Side-chain swaps in a minibinder for RimP

The target was ribosome maturation factor RimP from Treponema.

Target sequence: MEFIQKKDIPYFSECEPLVEGLGFKLVDLNVLHKKDVWQVKAVIKSEKGVGIKDCTSVHRTLQPRIEALIGSQDVTMEVSSPGINRLVKRAVEFYAFVGEEAQIWDNSITDWRHGIIKEVNSEGLVLNSDNQDIQIPYQDIKKARCNL

Starting binder sequence: MPKTFEEIVEEALKEIEDEDLRAKVRKVLERFDELRLKGEIFTFTRTLKVGEGEYLRVYAASEDGVIYIELIYFPKEE

Backbone model:
């Protein structure tokens, strides 16, 4: 699992209000420049689920804004939603899963924890497991599954 | 009989007269096909440079086996 602070994700703060204005949560935004093309991947979610029309609406809204922000139209872009039992790829995703069940491999105990994500911040997350709040720093999270 | 992915792709490609560009767009759509078969992608675009300051955007999307492809040239002349 990759660790990056939410505040350090390029263009996340510019794009999040647009996604929220359409009725969705921005789970992650990855903007990378490889040699000769910009690669943009946005992941969105909603309570009622996300269909192709939802992804299309977000895609149409985000792409011109991102193109303006990066100053390029030479872009490949994807918009998707988390699948069931998603293997979390980046720590920023946890912010979109606050209040939901998760499975966390915690290196401090060398085992899985199961609970509800109560809080996410710059240092880690709080998992409520069996009515006990457990602070898990990002460095102890080897892997995690959300959208159970 | 419903159209196969290959039939849908060839229908979209026939609007492209330049064979080199057609081959590039085919590769883009093959990449989309790989991604959609592996999971969670719902919508995809790839923008290709087709001249000085001229671009073709390939839009592709998939839901429940239904495939959508659109080719968008830009900038428009005005």

All structures and outcomes described here were predicted by computation, and none was measured in an experiment.

Step 1. With methionine in place of Phe44 (first strand) and leucine in place of Glu63 (second strand), the binder was predicted to bind worse than the starting design. Met44 rested against target Glu78 and Leu63 against target Gly51 and Ile52. Leucine, however, could not keep the glutamate's hydrogen bond to the Ile52 backbone, a possible cost that could not be separated from the other swap.

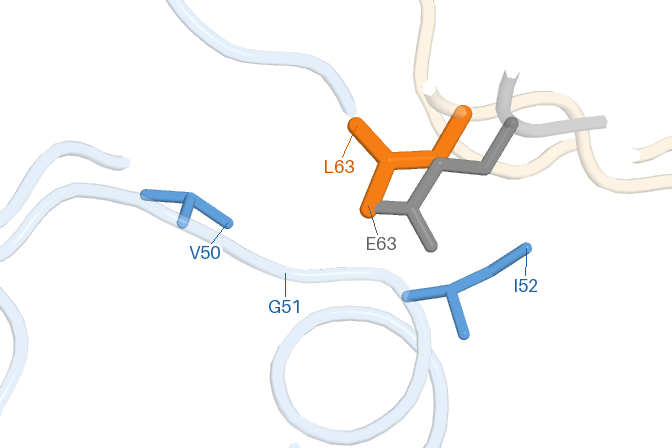
Leucine (orange, new) in place of Glu63 (gray, old), beside target Val50, Gly51 and Ile52 (blue). In every panel, a dashed line is a polar contact in that particular model; the description keeps to bonds found in a majority of the models.

Step 2. Alanine in place of Thr43, in the binder's first strand, was computed to be strongly unfavorable. Threonine had nestled against target Cys55, Thr56 and His59 and hydrogen-bonded to His59 and the Val79 backbone. Alanine kept only the Cys55 contact, and neighboring residues lost polar bonds too, suggesting that threonine's hydroxyl and methyl groups helped seat the whole strand.

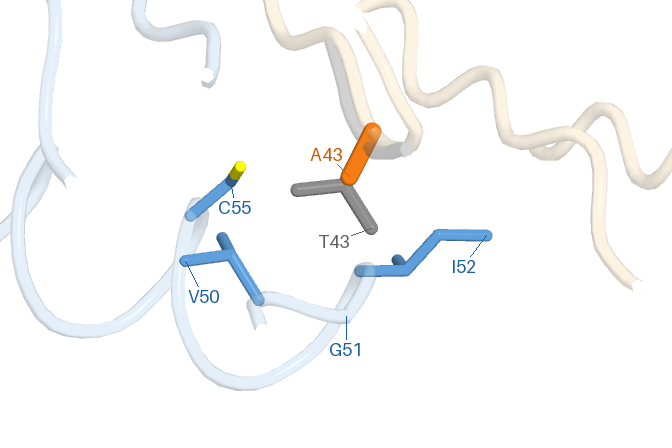
Alanine in place of Thr43 near target Ile52 and Cys55, with the old binder overlaid on the new pose.

Step 3. Tryptophan in place of the binder's loop residue Glu40 made a poorer predicted binder. Glutamate had formed a salt bridge with target Arg86 and a hydrogen bond to the Gly83 backbone. The uncharged ring found no lasting contact, so this polar patch apparently suited an acid better.

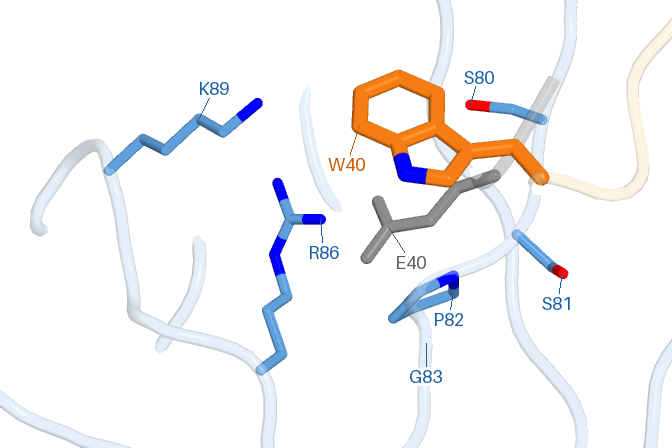
Tryptophan in place of Glu40, near target Gly83, Arg86 and Lys89.

Step 4. A binder with glutamine in place of Glu40 and lysine in place of Glu63 underperformed in silico. Gln40 still touched target Gly83 and Lys63 still touched target Ile52, but the Arg86 salt bridge and the hydrogen bonds to the Gly83 and Ile52 backbones were gone. The loss of either acid could have been responsible.

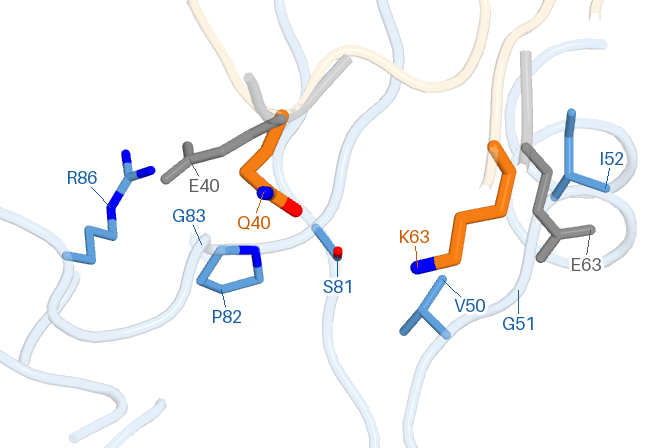
Glutamine in place of Glu40 and lysine in place of Glu63, with target Ile52, Gly83 and Arg86.

Step 5. Glutamine in place of Phe42 and tryptophan in place of Arg46, both in the binder's first strand, were together predicted to make binding much worse. Phenylalanine had lain against target Cys55, Ser80 and Ser81, while arginine had touched target Val37 and Thr76 and paired with Asp74. The variant could not be placed reliably on the target, so its contacts remained unknown.

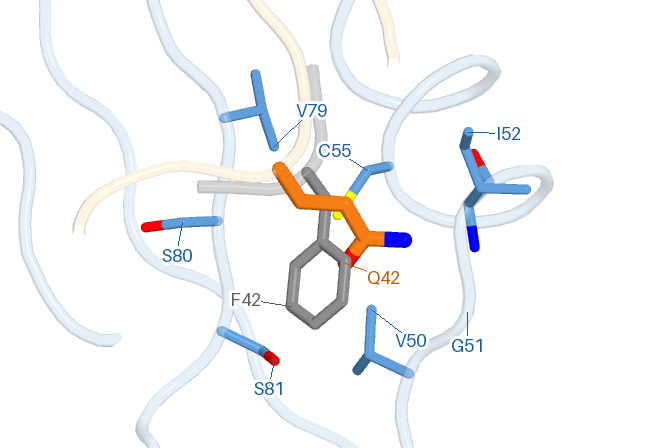
Glutamine in place of Phe42 near target Cys55, Val79 and Ser80, with the variant overlaid on the earlier pose.

Step 6. Phenylalanine in place of Tyr55, in the binder's second strand, left predicted binding essentially unchanged. Tyrosine had only grazed target Gln73, and phenylalanine leaned on it more closely. Neither the hydroxyl nor the added contact seemed to matter much.

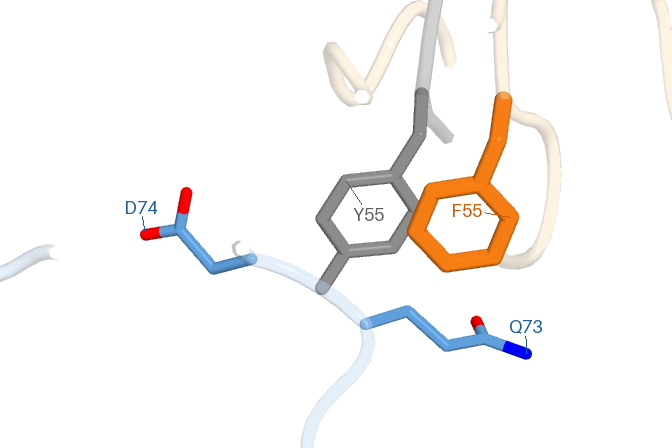
Phenylalanine in place of Tyr55, beside target Gln73 and Asp74.

Step 7. The binder carrying arginine in place of Glu40 and alanine in place of Thr43 was a far poorer predicted binder. No dependable binding arrangement emerged. The alanine had been very costly alone, and arginine may have added repulsion by putting a positive charge where glutamate had paired with target Arg86.

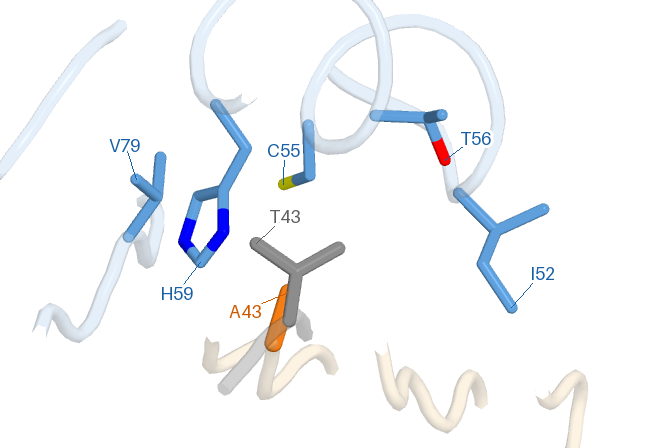
Alanine in place of Thr43, with target Cys55, Thr56, His59 and Val79.

Step 8. Valine in place of Leu35 (second helix), combined with isoleucine in place of Glu63, underperformed badly in silico. Binder position 35 only brushed target Glu78 before and after. Ile63 touched target Gly51 and Ile52 but lacked the hydrogen bond to the Ile52 backbone, and binder Arg46 came away from target Val37 and Thr76. These contacts did not reveal which swap cost more.

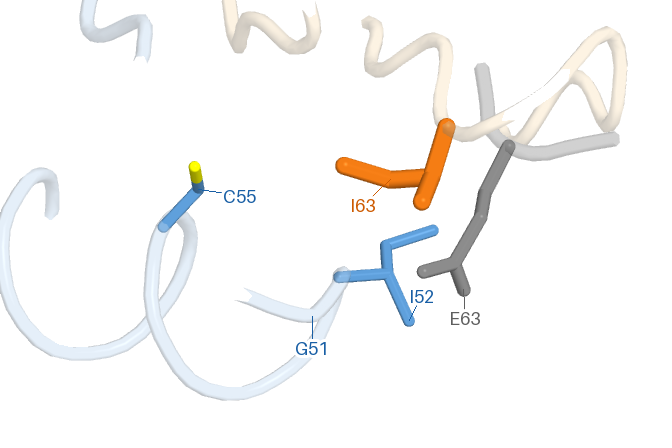
Isoleucine in place of Glu63, beside target Gly51, Ile52 and Cys55.

Step 9. Alanine in place of Thr43, together with tryptophan in place of Tyr68 (third strand), was computed to be highly unfavorable. Trp68 kept tyrosine's contact with target Ile52, but the binder shifted and Ala43 made only glancing contacts. The shift also brought binder Arg31 near the similarly charged target Lys41. Given step 2, the missing threonine was probably enough to explain the result.

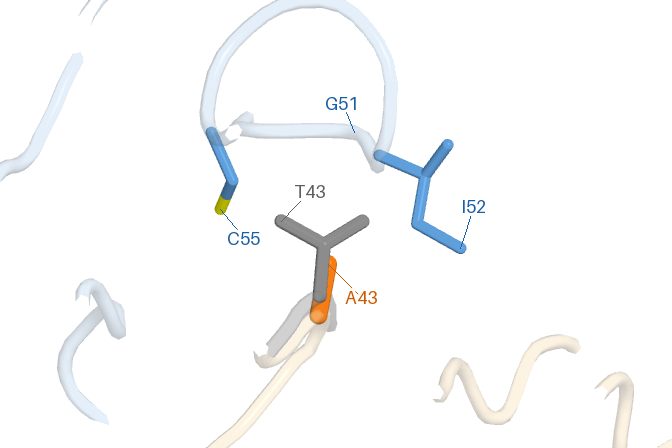
Alanine in place of Thr43 near target Gly51, Ile52 and Cys55, with the old binder overlaid on the new pose.

Step 10. With histidine in place of Tyr55, the binder performed about as well in silico as the best design so far, still the starting one. Both rings merely skimmed target Gln73, consistent with a tolerant position at the rim of the interface.

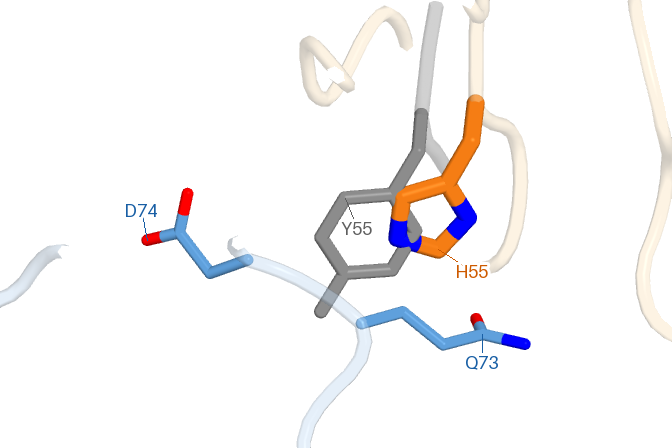
Histidine in place of Tyr55, beside target Gln73 and Asp74.

Step 11. Leucine in place of Arg57, in the binder's second strand, gave a design predicted to bind worse. Arginine had lain along target Gln63 and formed a salt bridge with Glu67. The binder now sat differently, with leucine against target Thr56 and His59, suggesting that the charge pair had helped orient it on this helix.

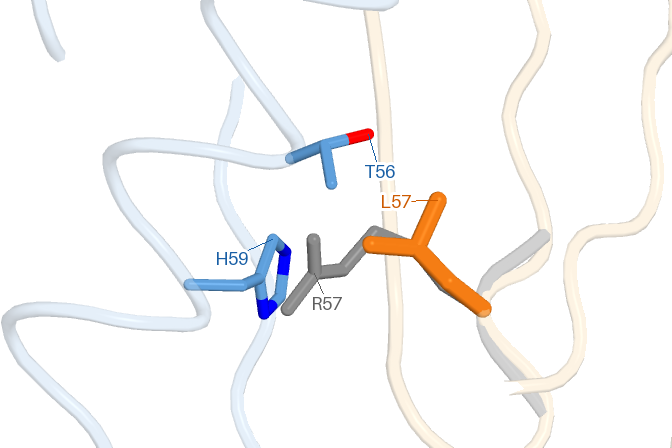
Leucine in place of Arg57 near target Thr56 and His59, with the old binder overlaid on the new pose.

Step 12. Tryptophan in place of Arg46, this time alone, was computed to be unfavorable. It kept the contact with target Thr76 but gave up Val37 and the salt bridge to Asp74, which probably explained the decline. The larger drop in step 5 implied that glutamine at binder position 42 had done additional harm.

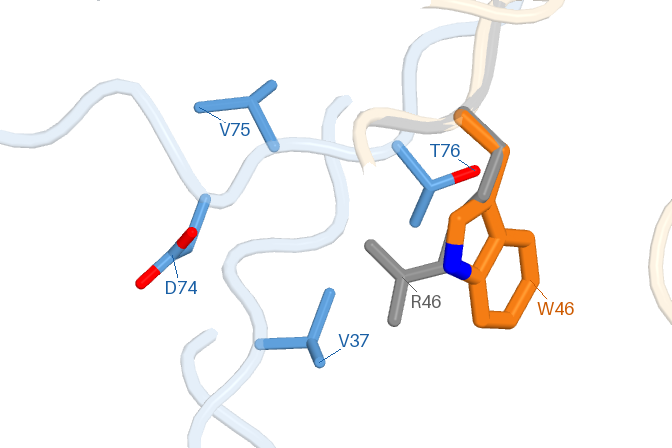
Tryptophan in place of Arg46, with target Val37, Asp74 and Thr76.

Step 13. With phenylalanine in place of Tyr59, in its second strand, the binder outperformed the starting design in silico and became the best design so far. The ring still rested on target Thr56, although tyrosine's hydrogen bond to that residue was lost. The contacts alone did not explain the gain. Possibly the bond had not repaid the cost of stripping water from the hydroxyl.

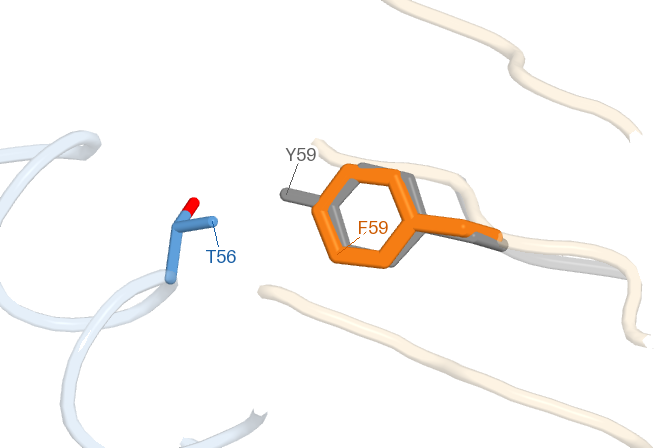
Phenylalanine in place of Tyr59, beside target Thr56.

Step 14. Glutamate in place of Phe44 was predicted to bind much worse than the best design so far. Phenylalanine had only lightly touched the target, whereas glutamate pressed a negative charge against target Glu78. The likely repulsion came with the loss of salt bridges from binder Arg46 to target Asp74 and from binder Glu70 to target Arg60.

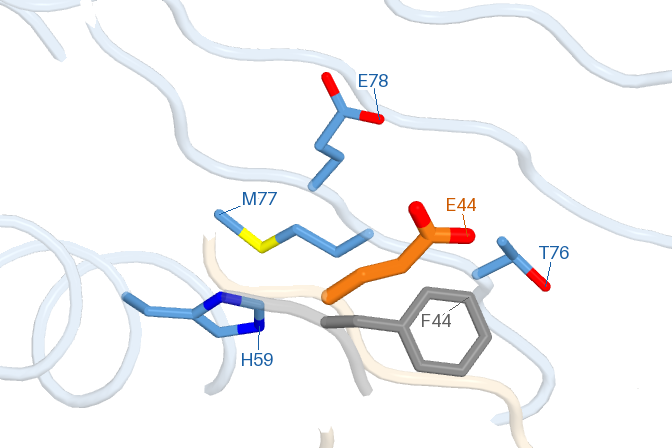
Glutamate in place of Phe44, with target His59, Thr76, Met77 and Glu78.

Step 15. Valine in place of the loop residue Ile41, along with leucine in place of Phe42, produced a better predicted binder, and both swaps were carried forward with Phe59. Binder position 41 stayed marginal to the interface. In the preceding design Phe42 had only skimmed target Val79 and Ser80, while Leu42 settled against Cys55 and Ser80 and made a backbone hydrogen bond with Val79. The smaller side chain may have let the strands pair more closely, though neither swap was tried alone.

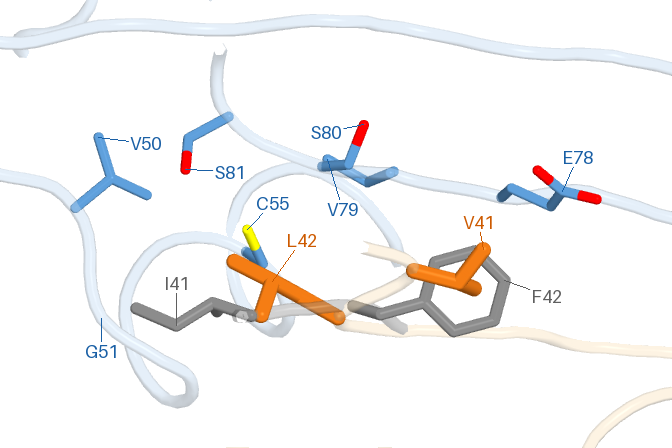
Leucine in place of Phe42 and valine in place of Ile41, with target Cys55, Glu78, Val79 and Ser80.

Step 16. Tryptophan in place of Thr43 and histidine in place of Phe74 (third strand) made a much poorer predicted binder. The binder adopted another orientation, with Trp43 against target Ile44, Val50 and Cys55 and hydrogen-bonded to Ser81. His74 bonded to target Arg60, whereas phenylalanine had only brushed Gln73. Threonine's bonds to target His59 and Val79 were gone, perhaps because the large ring could not fit its site.

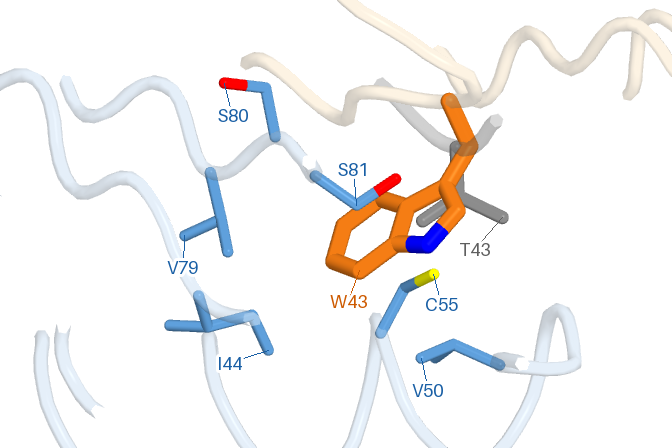
Tryptophan in place of Thr43 near target Ile44, Val50, Cys55 and Ser81, with the old binder overlaid on the new pose.

Step 17. The design with methionine in place of Leu42 and arginine in place of Tyr68 underperformed in silico. Met42 kept leucine's contacts and also reached target Gly51 and Ile52, but binder Thr43 lost a hydrogen bond to the target's Val79 backbone. Arg68 gave up tyrosine's contact with target Ile52 and sat near the positive Arg60. Repulsion was a plausible cause, although methionine may have contributed.

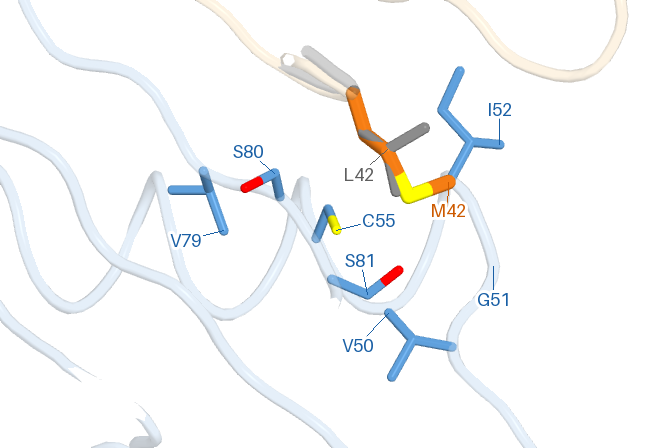
Methionine in place of Leu42, with target Gly51, Ile52, Cys55, Val79 and Ser80.

Step 18. Methionine in place of Thr45 (first strand), with tyrosine in place of Phe59, was computed to be very unfavorable. Met45 touched target Gln63 and kept the backbone bond with Met77, but lost threonine's hydrogen bonds to His59, Gln63 and Thr76. The restored tyrosine made no consistent contact, and binder Thr43 pulled away from target Thr56 and His59. Undoing step 13 probably accounted for part of the drop, and losing threonine may have deepened it.

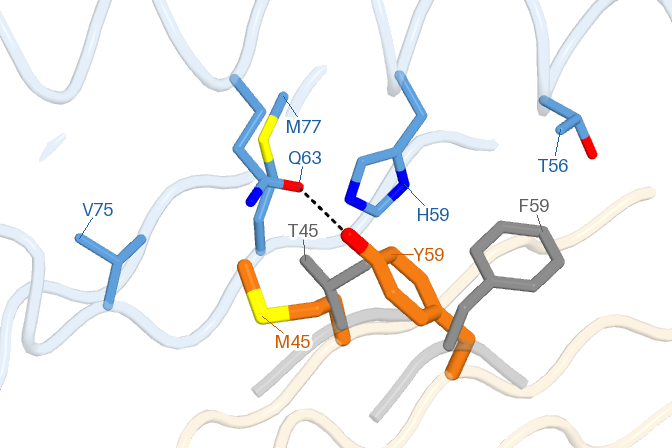
Methionine in place of Thr45 and tyrosine in place of Phe59, with target Thr56, His59, Gln63 and Met77.

The best design overall came from step 15 and carried Val41, Leu42 and Phe59. It was predicted to bind much better than the starting design, with a confidently modelled interface.

Final binder sequence: MPKTFEEIVEEALKEIEDEDLRAKVRKVLERFDELRLKGEVLTFTRTLKVGEGEYLRVFAASEDGVIYIELIYFPKEE

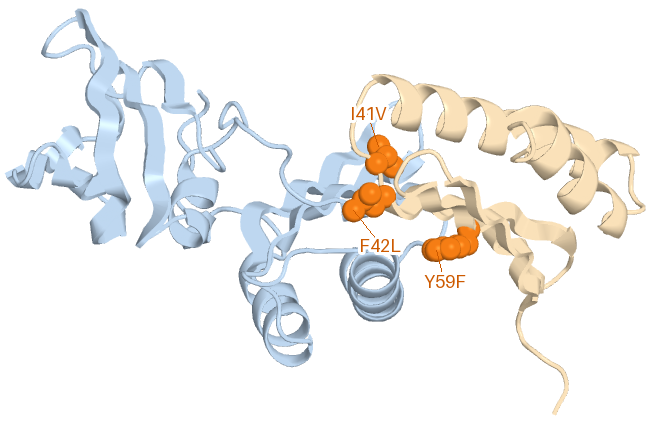
The final complex, with the target in pale blue, the binder in pale orange and the side chains that differ from the start as orange spheres.

The predictions favored a binder whose first strand paired with the target's backbone at Met77 and Val79 while facing the helix that carries Cys55, Thr56 and His59. On that strand they favored a small, hydroxyl-bearing threonine at binder position 43 and, less certainly, at 45, both bonding to target His59. Leucine suited binder position 42, against target Cys55 and Ser80. Nearby, the preferred design placed binder Phe59 on target Thr56, and binder Ala61, Glu63 and Tyr68 around target Ile52, with the glutamate bonding to its backbone.

Around this core, the predictions favored complementary charges: binder Arg46 with target Asp74, binder Arg57 with target Glu67, and binder Glu70 with target Arg60. They also favored keeping binder Glu40, although its salt bridge to target Arg86 did not appear in the final interface. Binder position 55 tolerated each ring tried. The predictions disfavored removing these salt bridges and placing an acid beside target Glu78. They also weighed against shrinking binder Thr43 and, in combined swaps, against enlarging it, replacing binder Glu63, making binder position 42 polar or putting a positive charge near target Arg60.